Tuning a minibinder against a Photorhabdus DUF4087 protein

The starting design is a 65-residue helical minibinder that the model cannot place with confidence on its target, a DUF4087 domain-containing protein from Photorhabdus. All structures and shifts in binding described here are computed, not measured.

Target sequence: MNKLFFILSVFFVFDVGASELRCGWLVNPSPSNIWLLDSEGEWIISIQGSYSSEGLDKIKDFPTNQYIKTGINYGYGCSCLTVETNKKKMMITNILKSKNLTLLECKTDRKLQKMPNLHLIN

Starting design: DDELHLAMLEQQLRHAKRFLKEAEADGDDDEVIRTKKQIYKTLLMYSEIKGDFDVDKNYKKITKN

A model of the two together, with the target as the first chain:
Amino acid sequence: MNKLFFILSVFFVFDVGASELRCGWLVNPSPSNIWLLDSEGEWIISIQGSYSSEGLDKIKDFPTNQYIKTGINYGYGCSCLTVETNKKKMMITNILKSKNLTLLECKTDRKLQKMPNLHLIN
Amino acid sequence: DDELHLAMLEQQLRHAKRFLKEAEADGDDDEVIRTKKQIYKTLLMYSEIKGDFDVDKNYKKITKN
């Protein structure tokens, strides 16, 4: 029985929540500052003290050999996230699912290697 | 791997700057204050790695209205 008629005038249920799969470098250079670098650009996941996506708990730890440290507790790895976004602001608003990839998968992705703000040519 | 860490902190500053401008446009004074604090802290981290870096000059540049 799915009459959901949301018709019911329940207009705050819009599709703004349509999910999409985004894959790339999951970057965390300091506590609670997280973003995803994919082929379309830089998607903000959180800014410490200011913004936080829903679903941060879905992000999984990387195996040590699949994570590049840039500091004691900071670094990046390769991941695919199933997310909801605000495309105008380039922000991830909800993370529904997370799957870690190997570093090689991002290093060999030609679209990611051309992003100007990352020195990942190793 | 300092070069890579510095590049990441630059990205962090860009994101915080965008967020700051939106908070200012929305008139959210508390968020403006919080975001400015995060920008300054990030610049301090940046200067610890880079050295010979004028934190106050760059803070004024990034937070200019």
């Amino acid at each position: 029985m799915n009459k959901l008629f949301f018709i019911l005038s329940v207009f705050f249920v819009f599709d703004v929540g349509a999910s999409e799969l985004r894959c790339g470098w999951l970057v965390n250079p300091s506590p609670s500052n997280i973003w995803l670098l994919d082929s379309e650009g830089e998607w903000i996941i959180s800014i410490q003290g200011s913004y936080s996506s829903e679903g941060l708990d879905k992000i999984k730890d990387f195996p040590t050999n699949q994570y590049i440290k840039t500091g004691i507790n900071y670094g990046y790895g390769c991941s695919c996230l199933t997310v909801e976004t605000n495309k105008k602001k380039m922000m991830i608003t909800n993370i529904l699912k997370s799957k870690n990839l190997t570093l090689l998968e991002c290093k060999t992705d030609r679209k990611l290697q051309k992003m100007p703000n990352l020195h990942l040519i190793n | 791997d300092d070069e890579l860490h510095l590049a990441m902190l630059e990205q962090q500053l860009r994101h915080a700057k965008r967020f700051l401008k939106e908070a200012e446009a929305d008139g959210d004074d508390d968020e403006v204050i919080r975001t400015k604090k995060q920008i300054y802290k990030t610049l301090l981290m940046y200067s610890e790695i880079k050295g010979d870096f004028d934190v106050d000059k760059n803070y004024k540049k990034i937070t200019k209205n």

Each variant makes one change to the binder and is compared with the parent sequence, the best design up to that point.

Variant 1. What does arginine in place of Phe19 do in the binder's first helix? Prediction: It is expected to hurt. An aromatic ring gives way to a flexible, charged side chain, but neither version docks reliably enough to show why that matters.

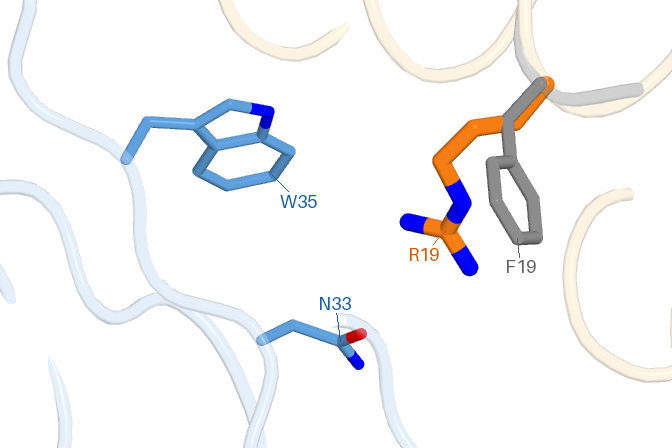
Arginine (orange) in place of Phe19 (gray) near target Asn33 and Trp35 (blue), with the old binder laid onto the new pose. These views use one predicted model apiece and draw its polar contacts as dashes; some don't hold up in repeat predictions, and the text doesn't count them.

Variant 2. How does leucine in place of Gln12, in the same helix, fare? Prediction: It comes out behind. The side chain loses its polar amide, and with the binder's placement still uncertain, no contact explains the result.

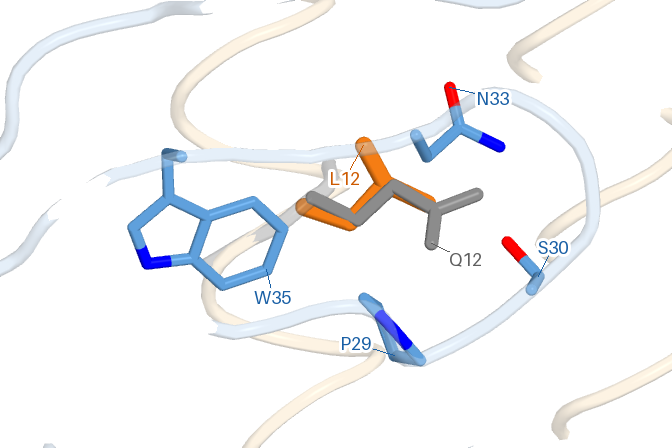
Leucine in place of Gln12, with target Pro29, Ser30, Asn33 and Trp35.

Variant 3. What about tryptophan in place of His15? Prediction: This variant is predicted to bind worse. The first helix gains a larger, greasier ring, and the binder remains without a settled position.

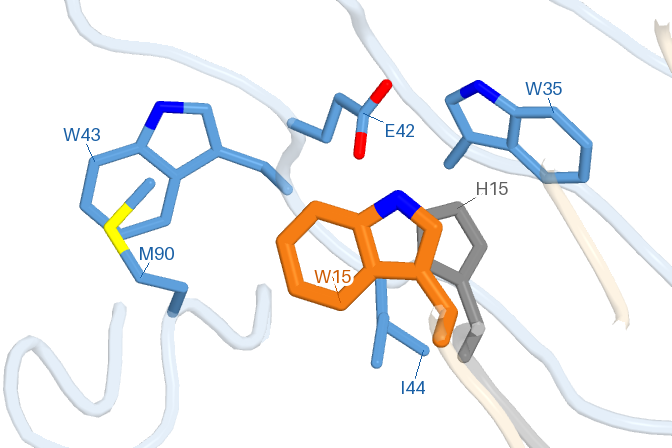
Tryptophan in place of His15, near target Trp35, Glu42 and Ile44.

Variant 4. Does threonine in place of His5 matter? Prediction: The change is predicted to be damaging. Threonine's branched side chain generally suits helices poorly, though there is no trustworthy interface to reveal the cause here.

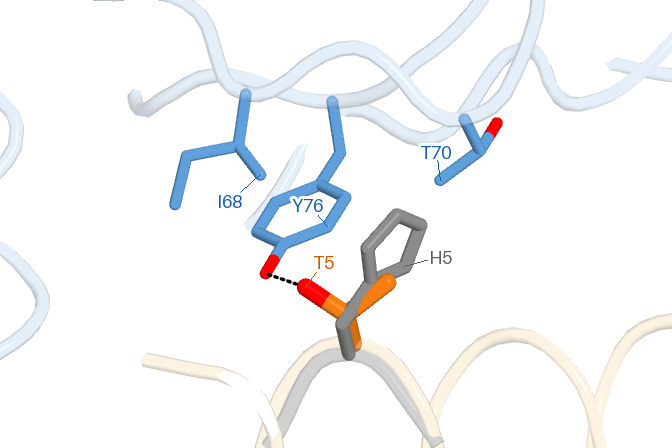
Threonine in place of His5 near target Ile68, Thr70 and Tyr76, with the old binder overlaid on the new pose.

Variant 5. What happens with glycine in place of Met45, in the second helix? Prediction: It is expected to hurt. Glycine may loosen the helix, but the docking is too uncertain to say more.

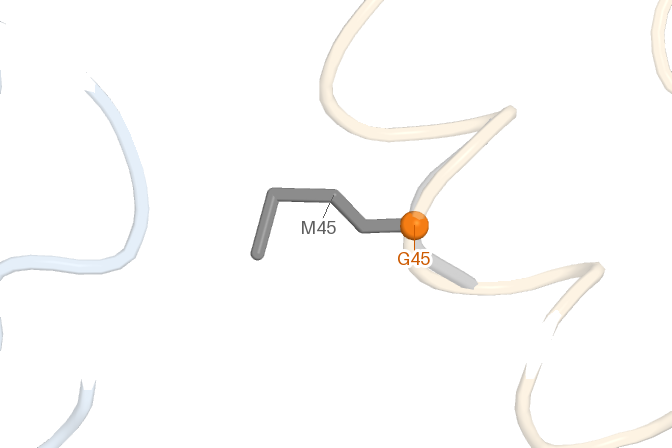
Glycine in place of Met45, with the old binder overlaid on the new pose and no target residue close enough to draw.

Variant 6. How about asparagine in place of Gln38, also in the second helix? Prediction: It comes out far ahead and becomes the parent sequence. The binder now has a defined position, with Asn38 hydrogen bonding to the target's Asn33 and Gln48 backbone and resting against its Ile47. Being one carbon shorter probably puts the amide where it can meet both polar partners.

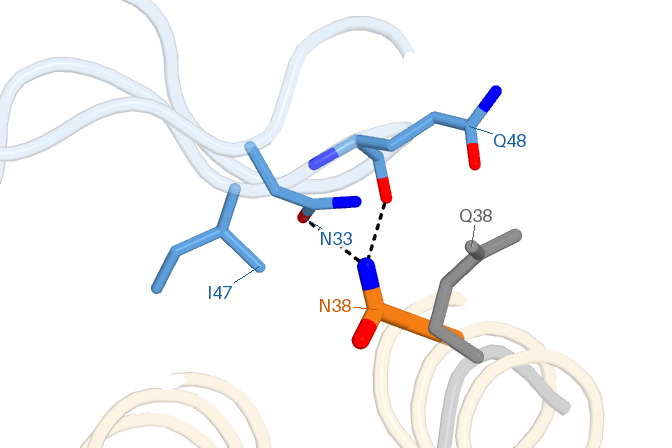
Asparagine in place of Gln38, with target Asn33, Ile47 and Gln48.

Variant 7. What does lysine in place of Glu31 do? Prediction: It is expected to help, and is carried forward. This second-helix position gives up a hydrogen bond to target Ser50 but stays against it. Binder Gln11, His15 and Phe19 gain contacts with target Glu42, Ile47 and Ile44 respectively, while binder His5 loses its bond to the target's Pro29 backbone. The benefit may come from a reseating of the first helix.

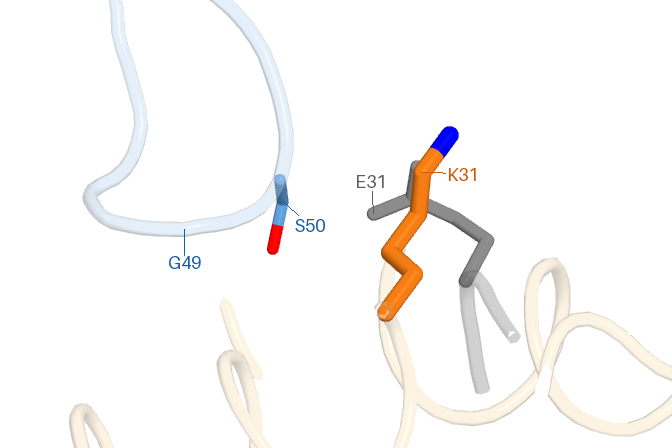
Lysine in place of Glu31, beside target Gly49 and Ser50.

Variant 8. How does arginine in place of Ala16 fare? Prediction: The variant is predicted to bind far worse. Ala16, in the first helix, only grazes target Ile47, yet with arginine the binder loses its defined placement. There is probably too little room for a long, charged side chain.

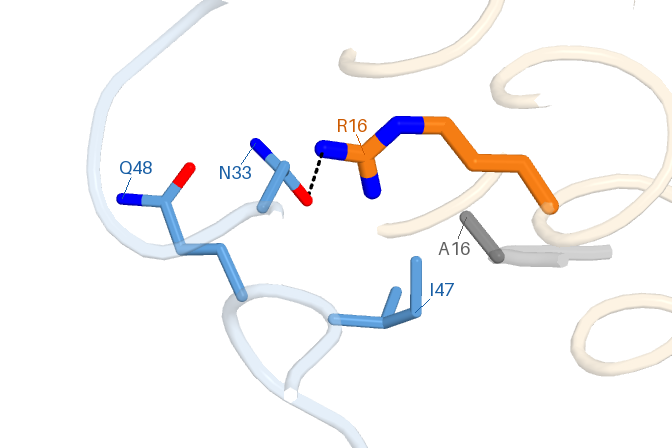
Arginine in place of Ala16, with target Asn33, Ile47 and Gln48.

Variant 9. What follows from glutamate in place of His15? Prediction: It falls far behind. His15 nestles among target Trp35, Glu42, Ile44 and Ile47 and hydrogen bonds to Glu42. Glutamate loses that bond and the Trp35 and Ile47 contacts, and brings a negative charge close to Glu42, making repulsion a likely contributor.

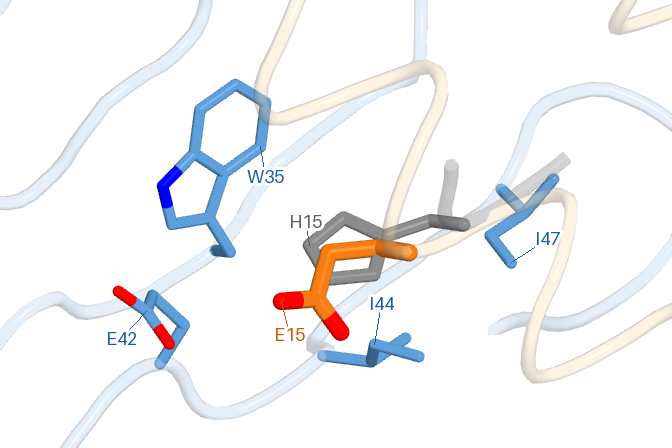
Glutamate in place of His15, with target Trp35, Glu42, Ile44 and Ile47.

Variant 10. What does leucine in place of Gln12 do in the current parent sequence? Prediction: It is predicted to bind far better, and is kept. Leucine forfeits glutamine's hydrogen bond to target Ser30 but still lies against target Asn33 and Trp35. Binder Met8 gains contacts with target Thr70 and Gly75, and binder Gln11 with target Pro116. The same change comes out behind in variant 2, which suggests that a nonpolar side chain pays off here only once the binder is seated.

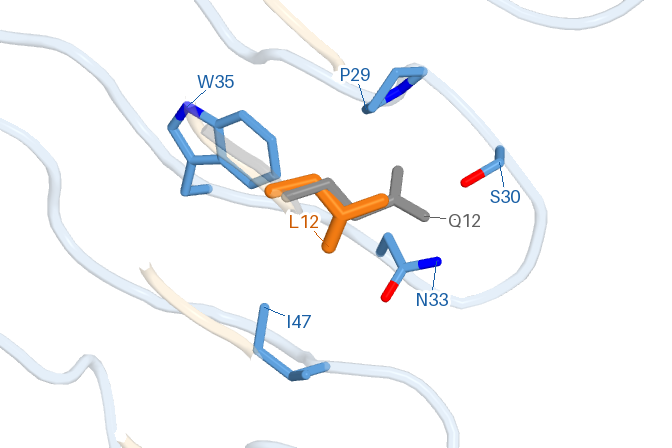
Leucine in place of Gln12, near target Ser30, Asn33, Trp35 and Ile47.

Variant 11. How about aspartate in place of Lys31? Prediction: It is expected to hurt badly. Lysine leans on target Ser50, whereas the short aspartate merely brushes target Gly49. Since the longer glutamate also trails lysine, charge may matter as well as reach.

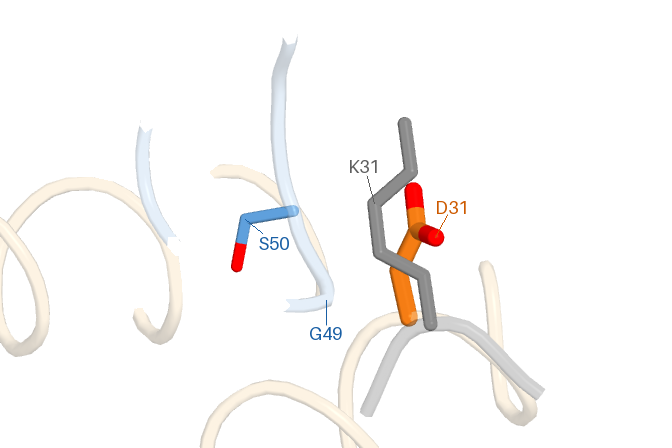
Aspartate in place of Lys31, beside target Gly49 and Ser50.

Variant 12. What happens with tyrosine in place of Phe19? Prediction: The change is predicted to be very damaging. Both rings touch target Ile44, Ile47, Ser50 and Tyr51, but tyrosine loses target Met91, and binder Arg18 loses its packing and backbone hydrogen bond with target Lys89. The added hydroxyl seems to fit this largely nonpolar patch poorly.

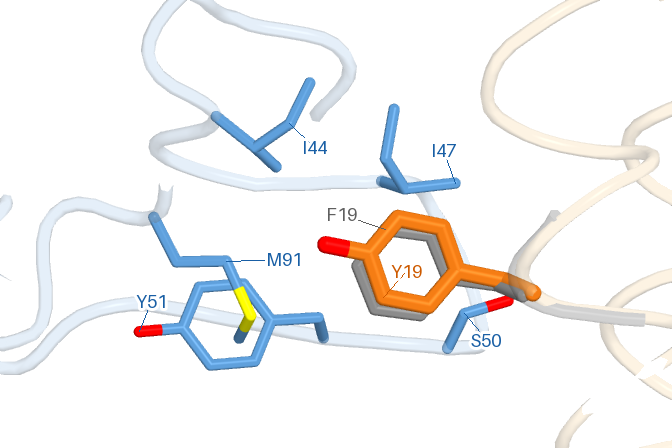
Tyrosine in place of Phe19, among target Ile44, Ile47, Ser50, Tyr51 and Met91.

Variant 13. Does valine in place of Glu10 matter? Prediction: It comes out about level, so the parent sequence stays. This first-helix position trades target Leu118 for Ile121, while binder Gln11 and Leu13 lose touch with target Pro116 and Ile121 respectively. These contacts near the end of the target chain appear to count for little.

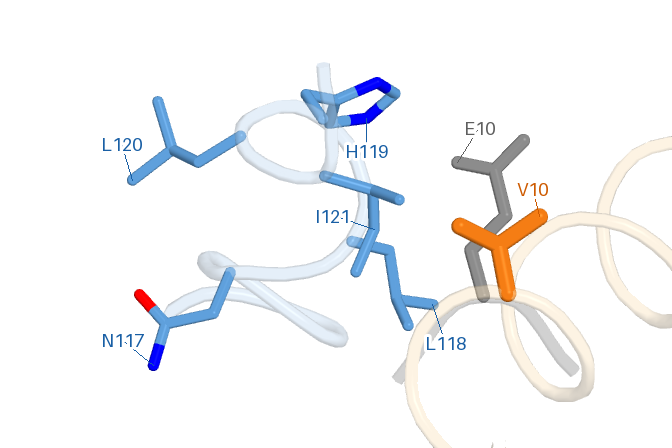
Valine in place of Glu10, alongside target Asn117 through Ile121.

Variant 14. What does threonine in place of Met8 do? Prediction: It is predicted to be tolerated, with no gain, and is not kept. Methionine reaches from the first helix to target Val27, Pro29, Thr70, Gly75, Tyr76 and Met115, while threonine retains only Val27. The contacts do not explain why losing so much packing costs so little.

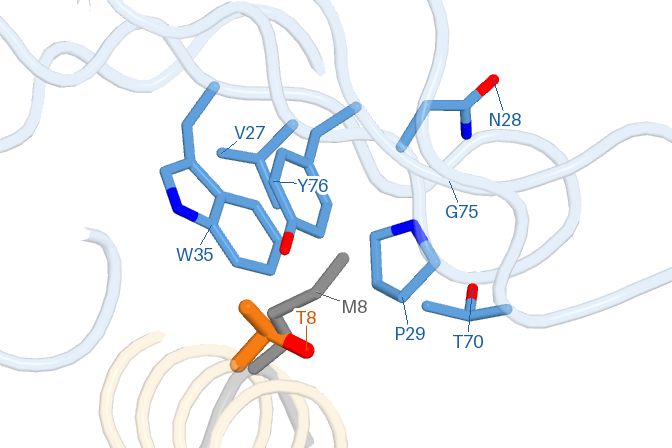
Threonine in place of Met8, near target Val27, Pro29, Thr70, Gly75 and Tyr76.

Variant 15. How does tyrosine in place of Gln11 fare? Prediction: It comes out behind. Both side chains lie against target Trp35 and Glu42. Tyrosine adds contact with target Leu118 and a hydrogen bond to the target's Pro116 backbone, but drops glutamine's bond to Trp35. The bulky ring may simply fit less well than the slim amide.

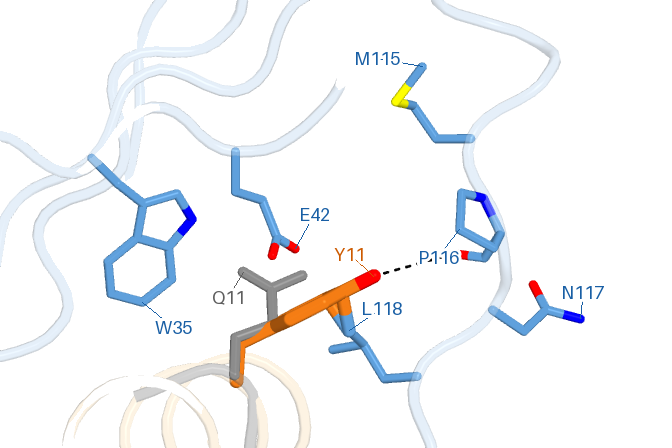
Tyrosine in place of Gln11, with target Trp35, Glu42, Pro116 and Leu118.

Variant 16. What about asparagine in place of Leu12? Prediction: This variant is predicted to bind worse. Asparagine keeps the contacts with target Asn33 and Trp35, adds target Pro29, and hydrogen bonds to target Ser30 as glutamine does. In the seated binder both amides trail leucine, suggesting that nonpolar contact with Trp35 is worth more than that bond.

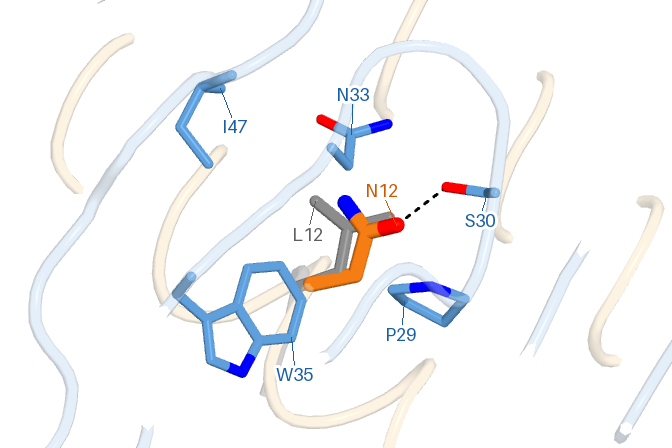
Asparagine in place of Leu12, with target Pro29, Ser30, Asn33 and Trp35.

Variant 17. What follows from glutamine in place of His5? Prediction: Binding is expected to stay about the same, and histidine remains. Either residue rests on target Thr70 and hydrogen bonds to its backbone, so the two appear to do the same job.

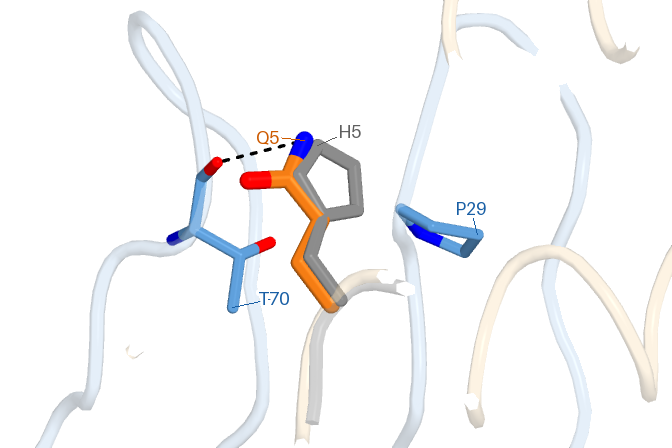
Glutamine in place of His5, beside target Pro29 and Thr70.

Variant 18. Does asparagine in place of His15 matter? Prediction: It is expected to hurt. Asparagine preserves the hydrogen bond to target Glu42 and the contacts with target Ile44 and Ile47. It no longer reaches target Trp35, however, and binder Gln11 loses its bond to that residue. Histidine's ring probably supplies packing that a small amide cannot.

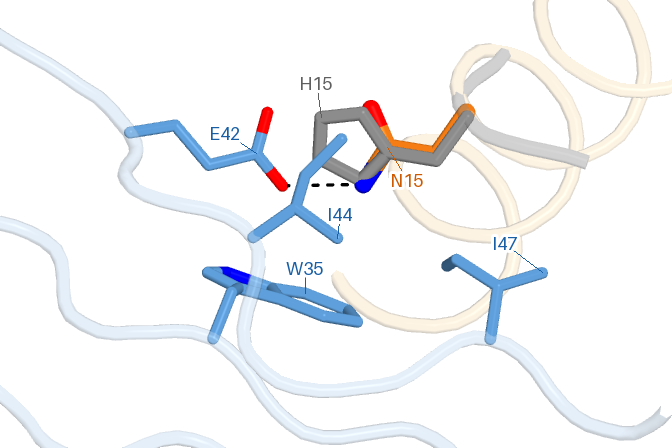
Asparagine in place of His15, with target Trp35, Glu42, Ile44 and Ile47.

Variant 19. What happens with phenylalanine in place of Glu10? Prediction: It comes out roughly even and is not carried forward. Glutamate touches target Leu118, whereas the ring finds no lasting partner. Together with the valine result, this suggests an undemanding position.

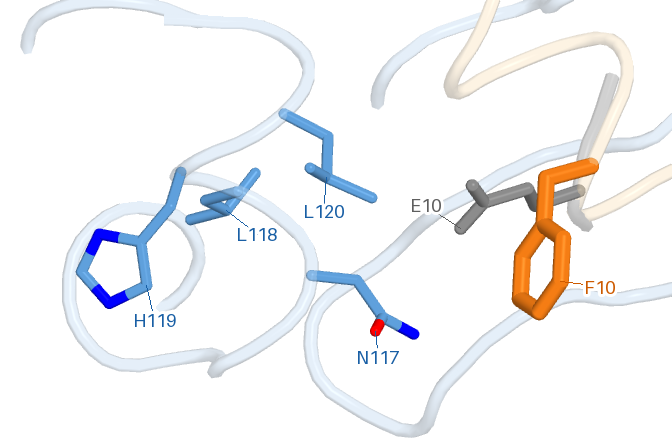
Phenylalanine in place of Glu10, alongside target Asn117 through Leu120.

The best design overall is variant 10, with asparagine in place of Gln38, lysine in place of Glu31 and leucine in place of Gln12. It has a confidently modelled interface and is predicted to bind far better than the start.

Final design: DDELHLAMLEQLLRHAKRFLKEAEADGDDDKVIRTKKNIYKTLLMYSEIKGDFDVDKNYKKITKN

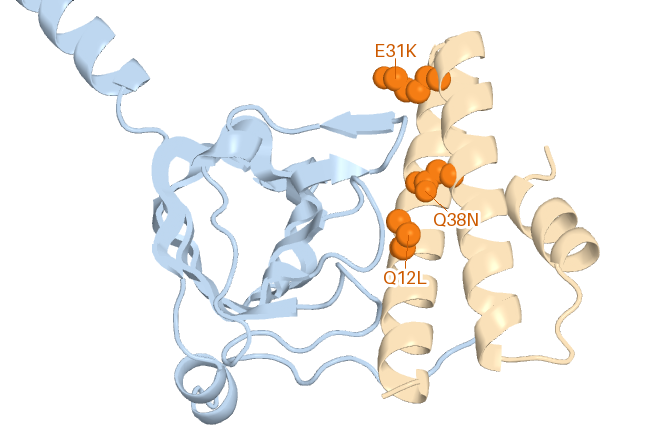
The whole final complex, with the target pale blue, the binder pale orange and the side chains that differ from the start as orange spheres.

The predictions favor a binder that engages this target with both helices. On the first, they favor nonpolar Leu12 against target Trp35 once the binder is seated, Gln11 hydrogen bonding to that same tryptophan, His15 combining ring packing with a bond to target Glu42, and Phe19 on the patch around target Ile44, Ile47 and Met91. On the second, they favor the short amide of Asn38, bridging target Asn33 and the Gln48 backbone, and the long, positive Lys31 against target Ser50.

Binder positions 8 and 10 tolerate the replacements tried, and position 5 accepts glutamine. The predictions argue against acidic residues at binder positions 15 and 31, a long charged side chain at 16, tyrosine at 11 or 19, and, in the seated binder, an amide at 12 or 15.